# Mutating a minibinder against an FMN reductase-like protein

The target is an NADPH-dependent FMN reductase-like domain-containing protein from Pseudomonadota.

Target sequence: MAKLLVFSGSTRANSLNAKLAAAAAAIAQQQGADVTLINLADYPASIYNGDDETANGIPESIRQLKKIMAAHDGFIISSPEYNGHIPPLLSNTFSWASRAENDETGMVAYTGKKAAIMGASPGRLGGIRMLPRLRDTLAELGITVVPGFVTLPMATSAFADDGALTNEAAATSTHSLVQRLIASCNA

Starting minibinder: SEKEVLEEQLRGARNIGKPVKVITNLQASKKELEEIAKKAGAKIAEIEVEYYERDGKRIPKYTLHLK

Predicted starting complex, target first:
Amino acid sequence: MAKLLVFSGSTRANSLNAKLAAAAAAIAQQQGADVTLINLADYPASIYNGDDETANGIPESIRQLKKIMAAHDGFIISSPEYNGHIPPLLSNTFSWASRAENDETGMVAYTGKKAAIMGASPGRLGGIRMLPRLRDTLAELGITVVPGFVTLPMATSAFADDGALTNEAAATSTHSLVQRLIASCNA
Amino acid sequence: SEKEVLEEQLRGARNIGKPVKVITNLQASKKELEEIAKKAGAKIAEIEVEYYERDGKRIPKYTLHLK
């Protein structure tokens, strides 16, 4: 049974990508995955600076996040796009979570993991420019990103009151993407 | 608010007949967590808690097992 960790690249209230992440978690559970949903706001860290690491080590919040990530086979990440790129939140979180501590390799959260990635936006692009950049970032960290993306444009009206995706094409694409992730984790 | 974000996560992640886990550090009682889940239309089977220290504060790690 694939153990999947699901989160958004956004922590603000009413985040479209938090909604898409939660909908993807439900889809993954329906396909038989062991699903855990988290909020990156629970793992705060200052902007990475090597001097802070030298003086104080890895923040305890990041130690907790690394443990959670290491315990899973794969990730589902739904992220907003800022200026065509991944959010500072993701870049900073991944930077901290890659740091070695106490003879642990710095890549324990990443190496051998699989990922499915997606984006939602209020406009017509749905994260399409950010997603290749997120894929490249994850690949550099040692994560295998499964083929395809889900992009959800016009996402402010894309969710039912119960949180389900109302866009049938997006729901189908999310189902297929999650299916590929689970298959990759089980291979 | 943190409560609103958790409610949104629970609303989107709820499922019928199979567990999903939600992890939250929300500073709340188990009763408050069950109230948030009720507002979201989610049902909690079990709440596990562990604590860790961050900046001199005890931080709860709640694992909410949905059903």

Every structure here is predicted, and every effect comes from comparing computed interfaces rather than from measurement.

## R14Q

The first candidate carries R14Q, in a binder loop, and is expected to leave affinity about the same. The binder's Arg14 rests against the target's Asp162, while the shorter, neutral glutamine finds no consistent partner. An arginine beside an aspartate looks valuable, but this pairing seems to contribute little. The starting design remains the running best.

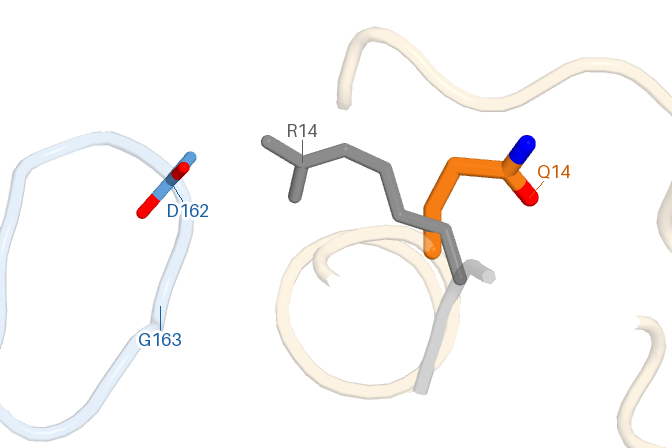
R14Q beside target Asp162 and Gly163, with the old side chain in gray, the new one in orange and target residues in blue. These views use one predicted model apiece and draw its polar contacts as dashes; the discussion ignores those that don't recur across predictions.

## N25K

N25K, in the loop after the binder's first strand, is expected to reduce affinity. Asn25 lies against the target's Asp42 and hydrogen bonds to it through its own backbone. Lysine keeps both interactions, adds a bond to the backbone of Asp42 and reaches target Tyr43. Meanwhile, the binder's Arg54 loses its bond to that same backbone.

These exchanges do not clearly explain the decline, and they show that extra contacts need not make a better design. Asn25 stays.

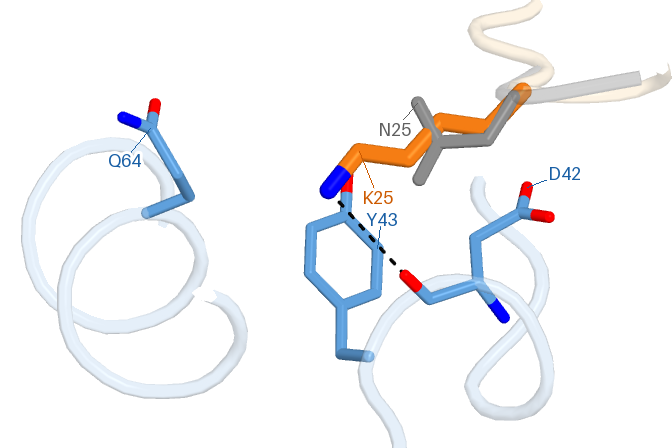
N25K with target residues Asp42, Tyr43 and Gln64.

## P19N

P19N changes the loop leading into the binder's first strand, and it is expected to enhance affinity greatly. Pro19 only grazes the target's Gln29. Asn19 instead makes a backbone-to-backbone hydrogen bond with target Val35, although the binder's Lys18 stops leaning on Gln29.

The binder's first strand already pairs with a target strand, through backbone bonds from Lys21 and Ile23 to the stretch spanning target Val35 to Leu37. Proline has no amide hydrogen to donate and restricts the shape of the backbone, so removing it plausibly lets that pairing extend. This candidate becomes the running best.

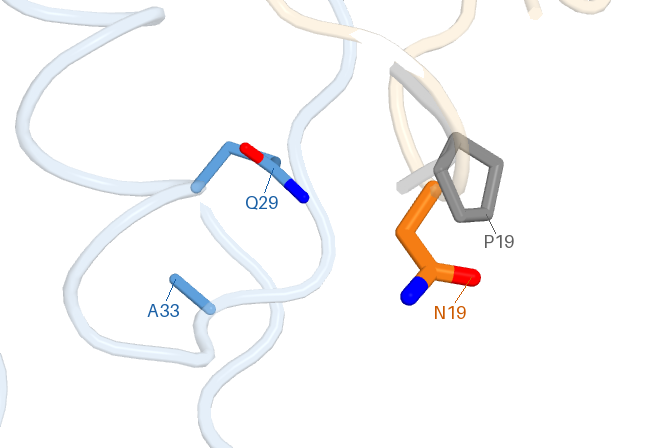
P19N with target residues Gln29 and Ala33.

## K61R

Reduced affinity is expected from K61R, in the binder's third strand. Lys61 makes only glancing contact with the target's Ile68, and arginine brushes both Ile68 and Gln64 on the same target helix. The positive charge is preserved, and such faint contacts offer no clear reason for the loss. The running best keeps its lysine.

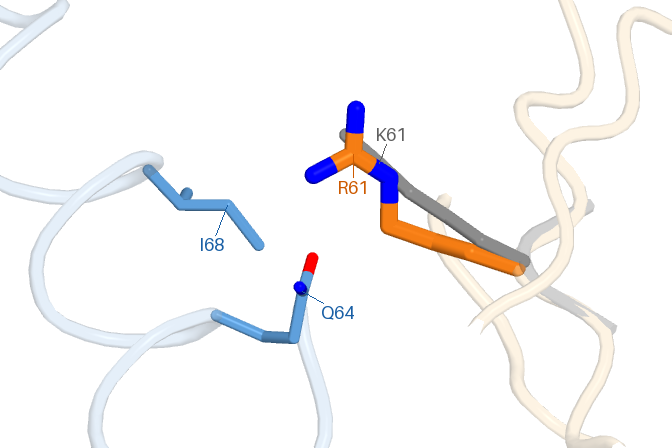
K61R near target residues Gln64 and Ile68.

## K21W

K21W puts tryptophan in the binder's first strand and is expected to reduce affinity sharply. Lys21 has several jobs: it forms a salt bridge with the target's Asp34, lies against Thr36, and makes backbone hydrogen bonds with Val35 and Leu37.

With tryptophan, the binder cannot be placed reliably on the target, so there are no new contacts to interpret. A reasonable guess is that losing the charge and adding a bulky ring disturbs the strand pairing. The mutation is dropped.

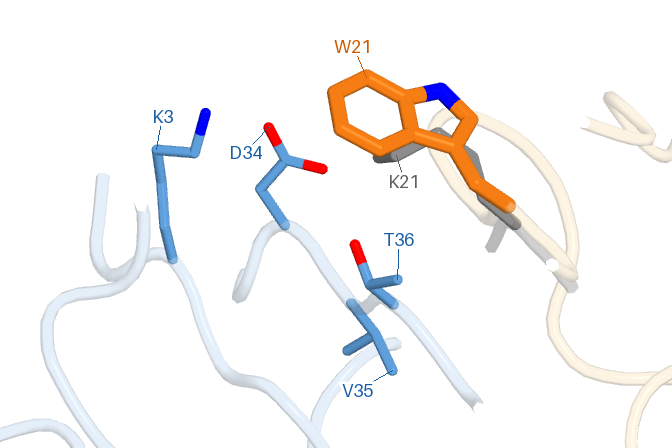
K21W with target residues Lys3, Asp34, Val35 and Thr36.

## K21Q + R54P

Together, K21Q + R54P, in the binder's first and second strands, are expected to reduce affinity. Gln21 preserves the backbone pairing and hydrogen bonds to the target's Asp34, Thr36 and the backbone of Val35, but it cannot form a salt bridge. Pro54 trades arginine's bond to the backbone of target Asp42, and its contacts with Pro44 and Ser61, for a contact with target Glu60. The binder's Val5 also picks up target Asn39.

The missing salt bridge could be responsible, as could a proline within a strand, and this candidate cannot separate the two. Neither mutation is kept.

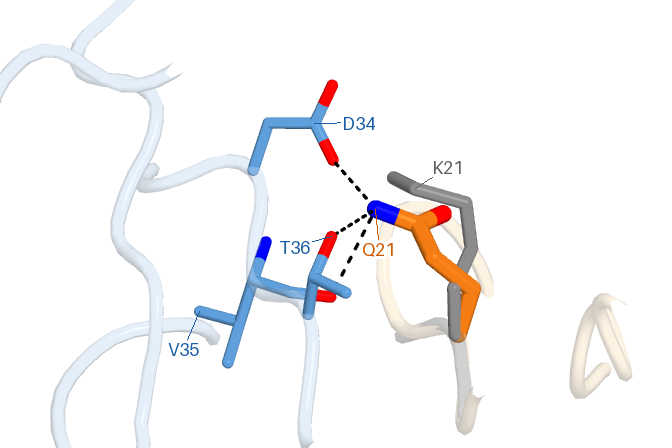
K21Q with target residues Asp34, Val35 and Thr36.

## I16V + K21R

The pair I16V + K21R is expected to enhance affinity. In the loop after the binder's first helix, Val16 retains isoleucine's contacts with the target's Ala26 and Gln29, and its backbone gains a hydrogen bond to Gln29. On the first strand, Arg21 keeps the backbone pairing and the salt bridge with target Asp34, while adding hydrogen bonds to Thr36 and the backbone of Val35. Elsewhere, binder Glu4 settles against target Ala13, and binder Asn19 against target Asp34.

Arginine combines a positive charge with several hydrogen bond donors, which seems well suited to this polar stretch of strand. Still, the credit belongs to the pair, and both mutations join P19N in the running best.

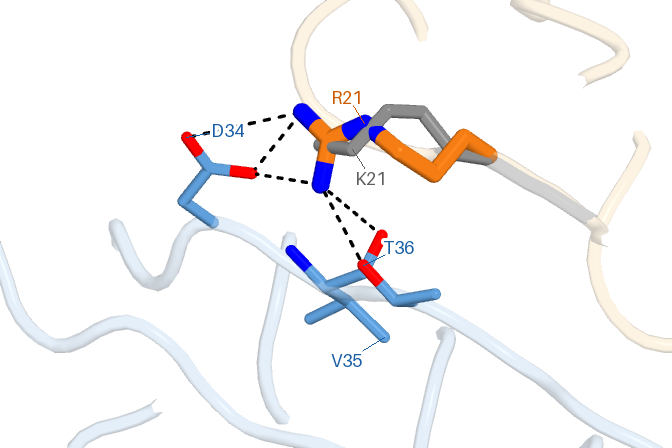
K21R with target residues Asp34, Val35 and Thr36.

## I23K

Further along the binder's first strand, I23K is expected to reduce affinity. Both isoleucine and lysine sit against the target's Thr36 and Ile38 and pair with the backbone of Leu37. Elsewhere, binder Lys61 gains a hydrogen bond to target Gln64, and binder Arg54 loses its bond to the backbone of target Asp42.

Since position 23 keeps its partners, the difference may lie in the quality of the fit. A flexible, charged lysine is probably a poorer neighbor for Ile38 than a compact, branched hydrocarbon. Ile23 is retained.

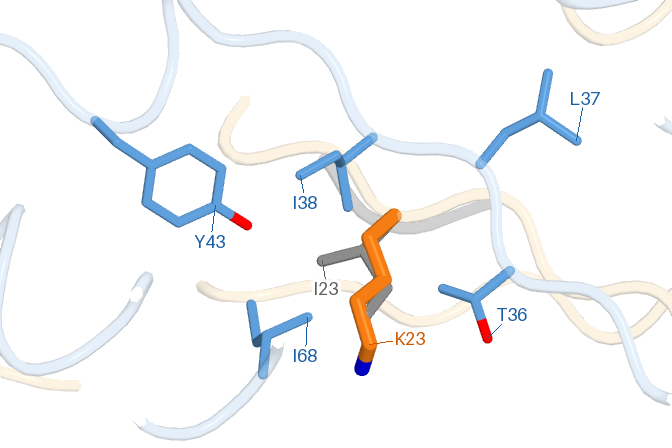
I23K among target residues Thr36, Leu37, Ile38, Tyr43 and Ile68.

## N19P + I23L

This candidate combines N19P + I23L, and the expected result is reduced affinity. Restoring proline to the binder's loop removes the backbone bond with target Val35 and the contact with Asp34, leaving a backbone bond to target Gln29 instead. Leu23 holds on to isoleucine's contacts and also reaches target Ile68.

Among other binder residues, Lys18 regains its packing with target Gln29 and Lys61 bonds to target Gln64. Arg21 and Arg54 lose side-chain bonds to the target backbone, at Val35 and Asp42 respectively. Given the large effect of P19N alone, proline is the likelier culprit, and leucine's own effect remains unknown. The running best is unchanged.

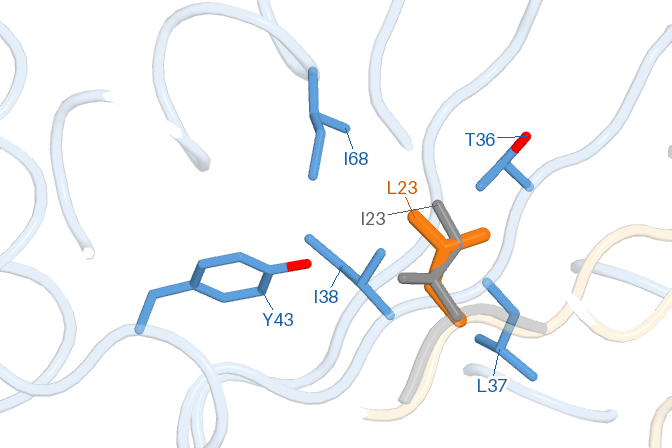
I23L among target residues Thr36, Leu37, Ile38, Tyr43 and Ile68.

## E53K

E53K reverses a charge on the binder's second strand, with essentially no change expected in affinity. Glutamate and lysine each just skim the target's Glu60. Putting a positive charge near an acid sounds helpful, but these side chains probably interact too little for it to matter. The mutation is not carried forward.

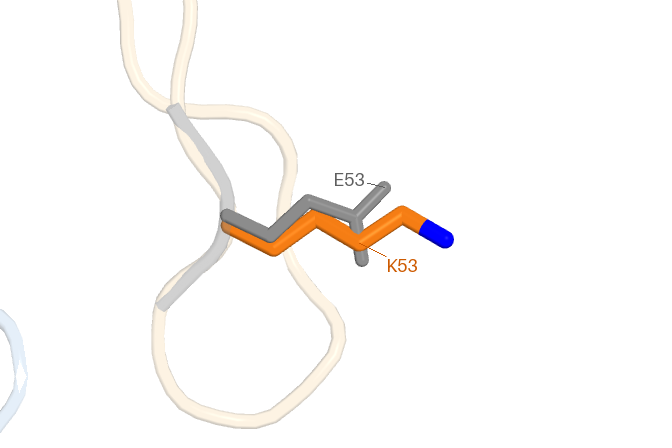
E53K, with no target residue close enough to be drawn.

## T24H

A large reduction in affinity is expected from T24H, in the binder's first strand. Thr24 has only marginal contact with the target's Asp42, and histidine is similarly tenuous in its contact with Asp42 and Asn39.

The contacts do not account for so large an effect. One possibility is that threonine, a small branched residue that favors strands, supports the local shape in a way histidine cannot. Thr24 stays.

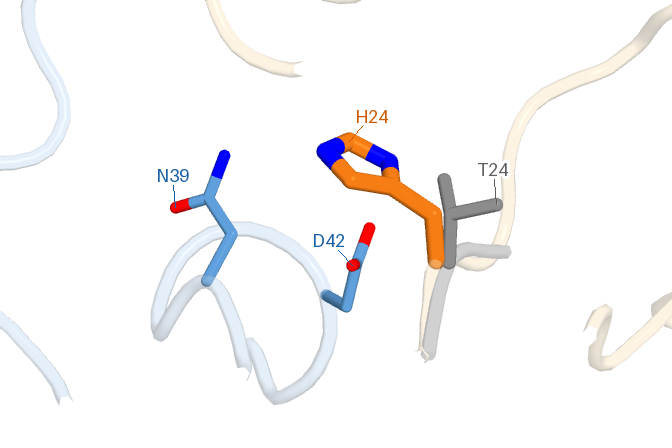
T24H near target residues Asn39 and Asp42.

## S1A

At the binder's amino terminus, S1A is expected to leave affinity roughly where it is. Serine and alanine both make only passing contact with the target's Ala13, so the hydroxyl appears to do little at the interface. The running best keeps Ser1.

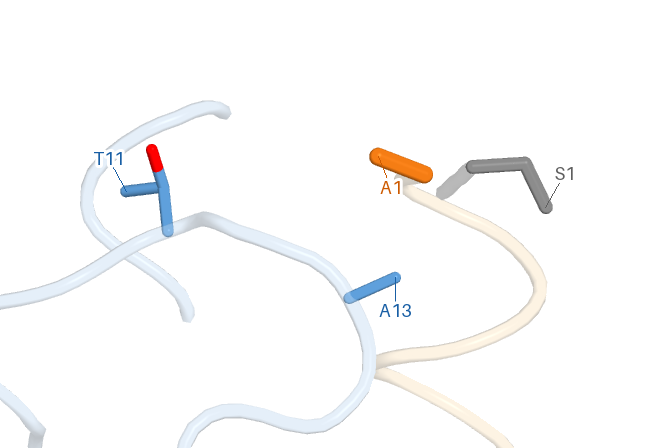
S1A near target residues Thr11 and Ala13.

## Q9G + G17E

Q9G + G17E alters the binder's first helix and the loop that follows, and is expected to reduce affinity substantially. Gln9 lies against the target's Leu37 and hydrogen bonds to the backbone of Ile38. Glycine loses that bond and scarcely reaches target Ala22 and Leu37. Binder position 17 only brushes target Gln29, whichever residue it holds.

The binder's Arg21 also loses its side-chain bond to the backbone of target Val35. A close approach of like charges, between binder Glu2 and target Asp42, disappears without rescuing the candidate. Losing glutamine's contacts is a plausible cause, but glycine can also loosen a helix, and the loop may need the flexibility of Gly17. Both mutations are discarded.

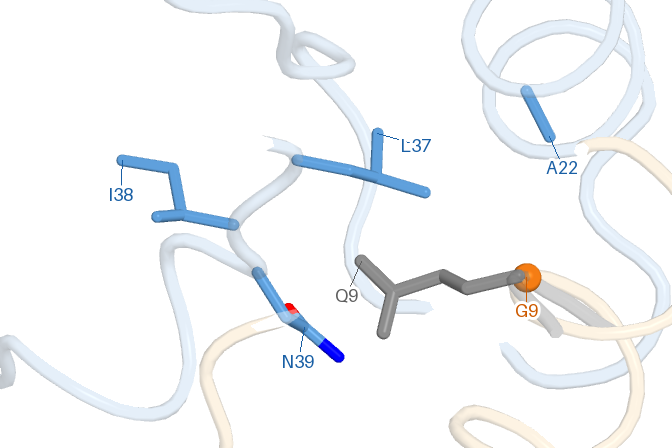
Q9G with target residues Ala22, Leu37, Ile38 and Asn39.

## A13L

A13L, in the binder's first helix, is expected to enhance affinity. The binder's small Ala13 hardly reaches the target's Leu37. Leucine nestles against it and against Ala25 and Ala26 on the neighboring target helix. Binder Val20 gains contact with target Val35, while binder Asn19 loses its contact with target Asp34.

The two alanines and the leucine give the target a nonpolar patch between helix and strand, and the larger side chain probably fills space that alanine leaves open. This candidate becomes the running best.

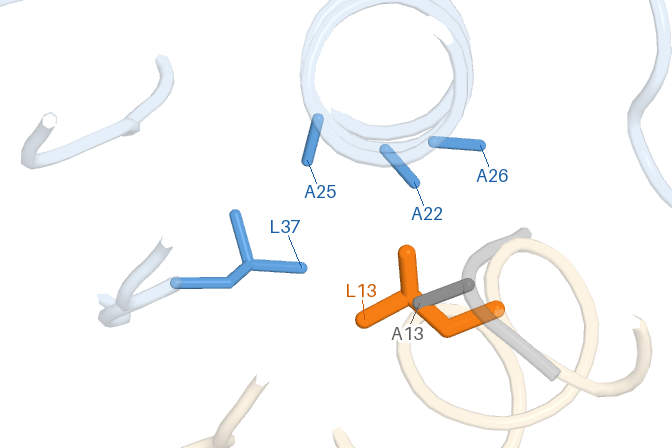
A13L with target residues Ala22, Ala25, Ala26 and Leu37.

## R54L

No appreciable change in affinity is expected from R54L, in the binder's second strand. Arg54 hydrogen bonds to the backbone of the target's Asp42 and rests on Pro44, whereas leucine gives up both and contacts target Ser61.

The arginine's bond therefore looks dispensable, or at least replaceable, which makes its loss a weak explanation for the declines in earlier candidates. The running best keeps Arg54.

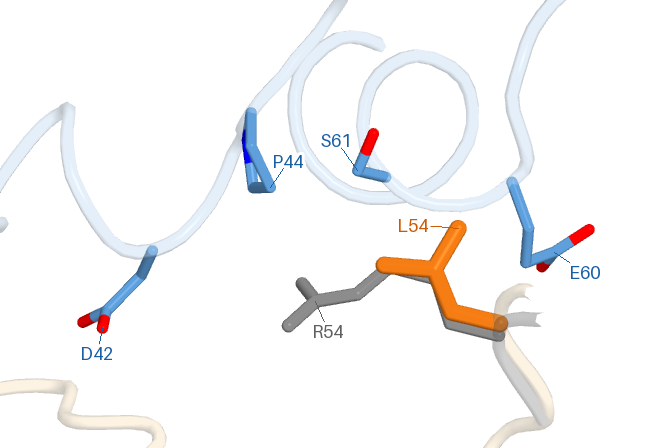
R54L with target residues Asp42, Pro44, Glu60 and Ser61.

## A13L + I16V + P19N + K21R

The best design overall carries A13L + I16V + P19N + K21R, a combination expected to enhance affinity greatly over the start.

Final sequence: SEKEVLEEQLRGLRNVGKNVRVITNLQASKKELEEIAKKAGAKIAEIEVEYYERDGKRIPKYTLHLK

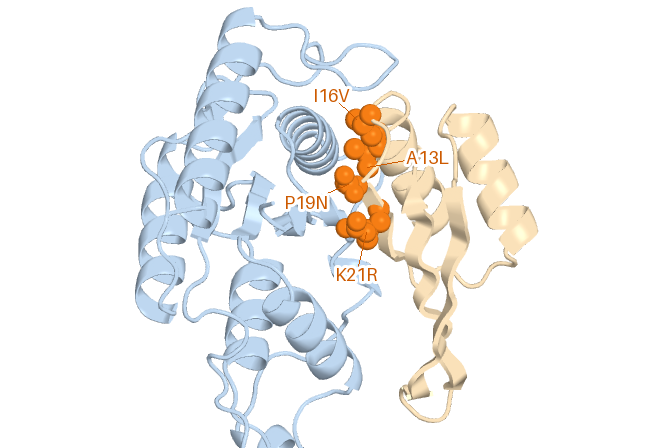
The final complex, with the target in pale blue, the binder in pale orange and side chains that differ from the start as orange spheres.

## What this target wants from a binder

The predictions favor a binder strand that pairs with the target's backbone at Val35 and Leu37, using binder positions 19, 21 and 23. At 19, asparagine does much better than proline, probably because it frees the backbone to join in. At 21, the favored designs offer a long, positive side chain to target Asp34, with arginine doing best in the company of Val16. At 23, nonpolar isoleucine is preferred to lysine against target Thr36 and Ile38.

The binder's first helix and the loop after it supply a second surface. Leucine at 13 covers the nonpolar patch of target Ala25, Ala26 and Leu37, and Val16 sits against target Ala26 and Gln29. Gln9, which bonds to the backbone of target Ile38, looks worth preserving along with Gly17, although their roles are not separated.

The predictions argue against proline at binder position 19, tryptophan at 21, lysine at 23 or 25, histidine at 24 and arginine at 61. Positions 1, 14, 53 and 54 tolerate the single mutations tried, without gain. Sparse contact does not guarantee that freedom, however: the binder's Thr24 and Lys61 hardly meet the target, yet the predictions favor keeping both.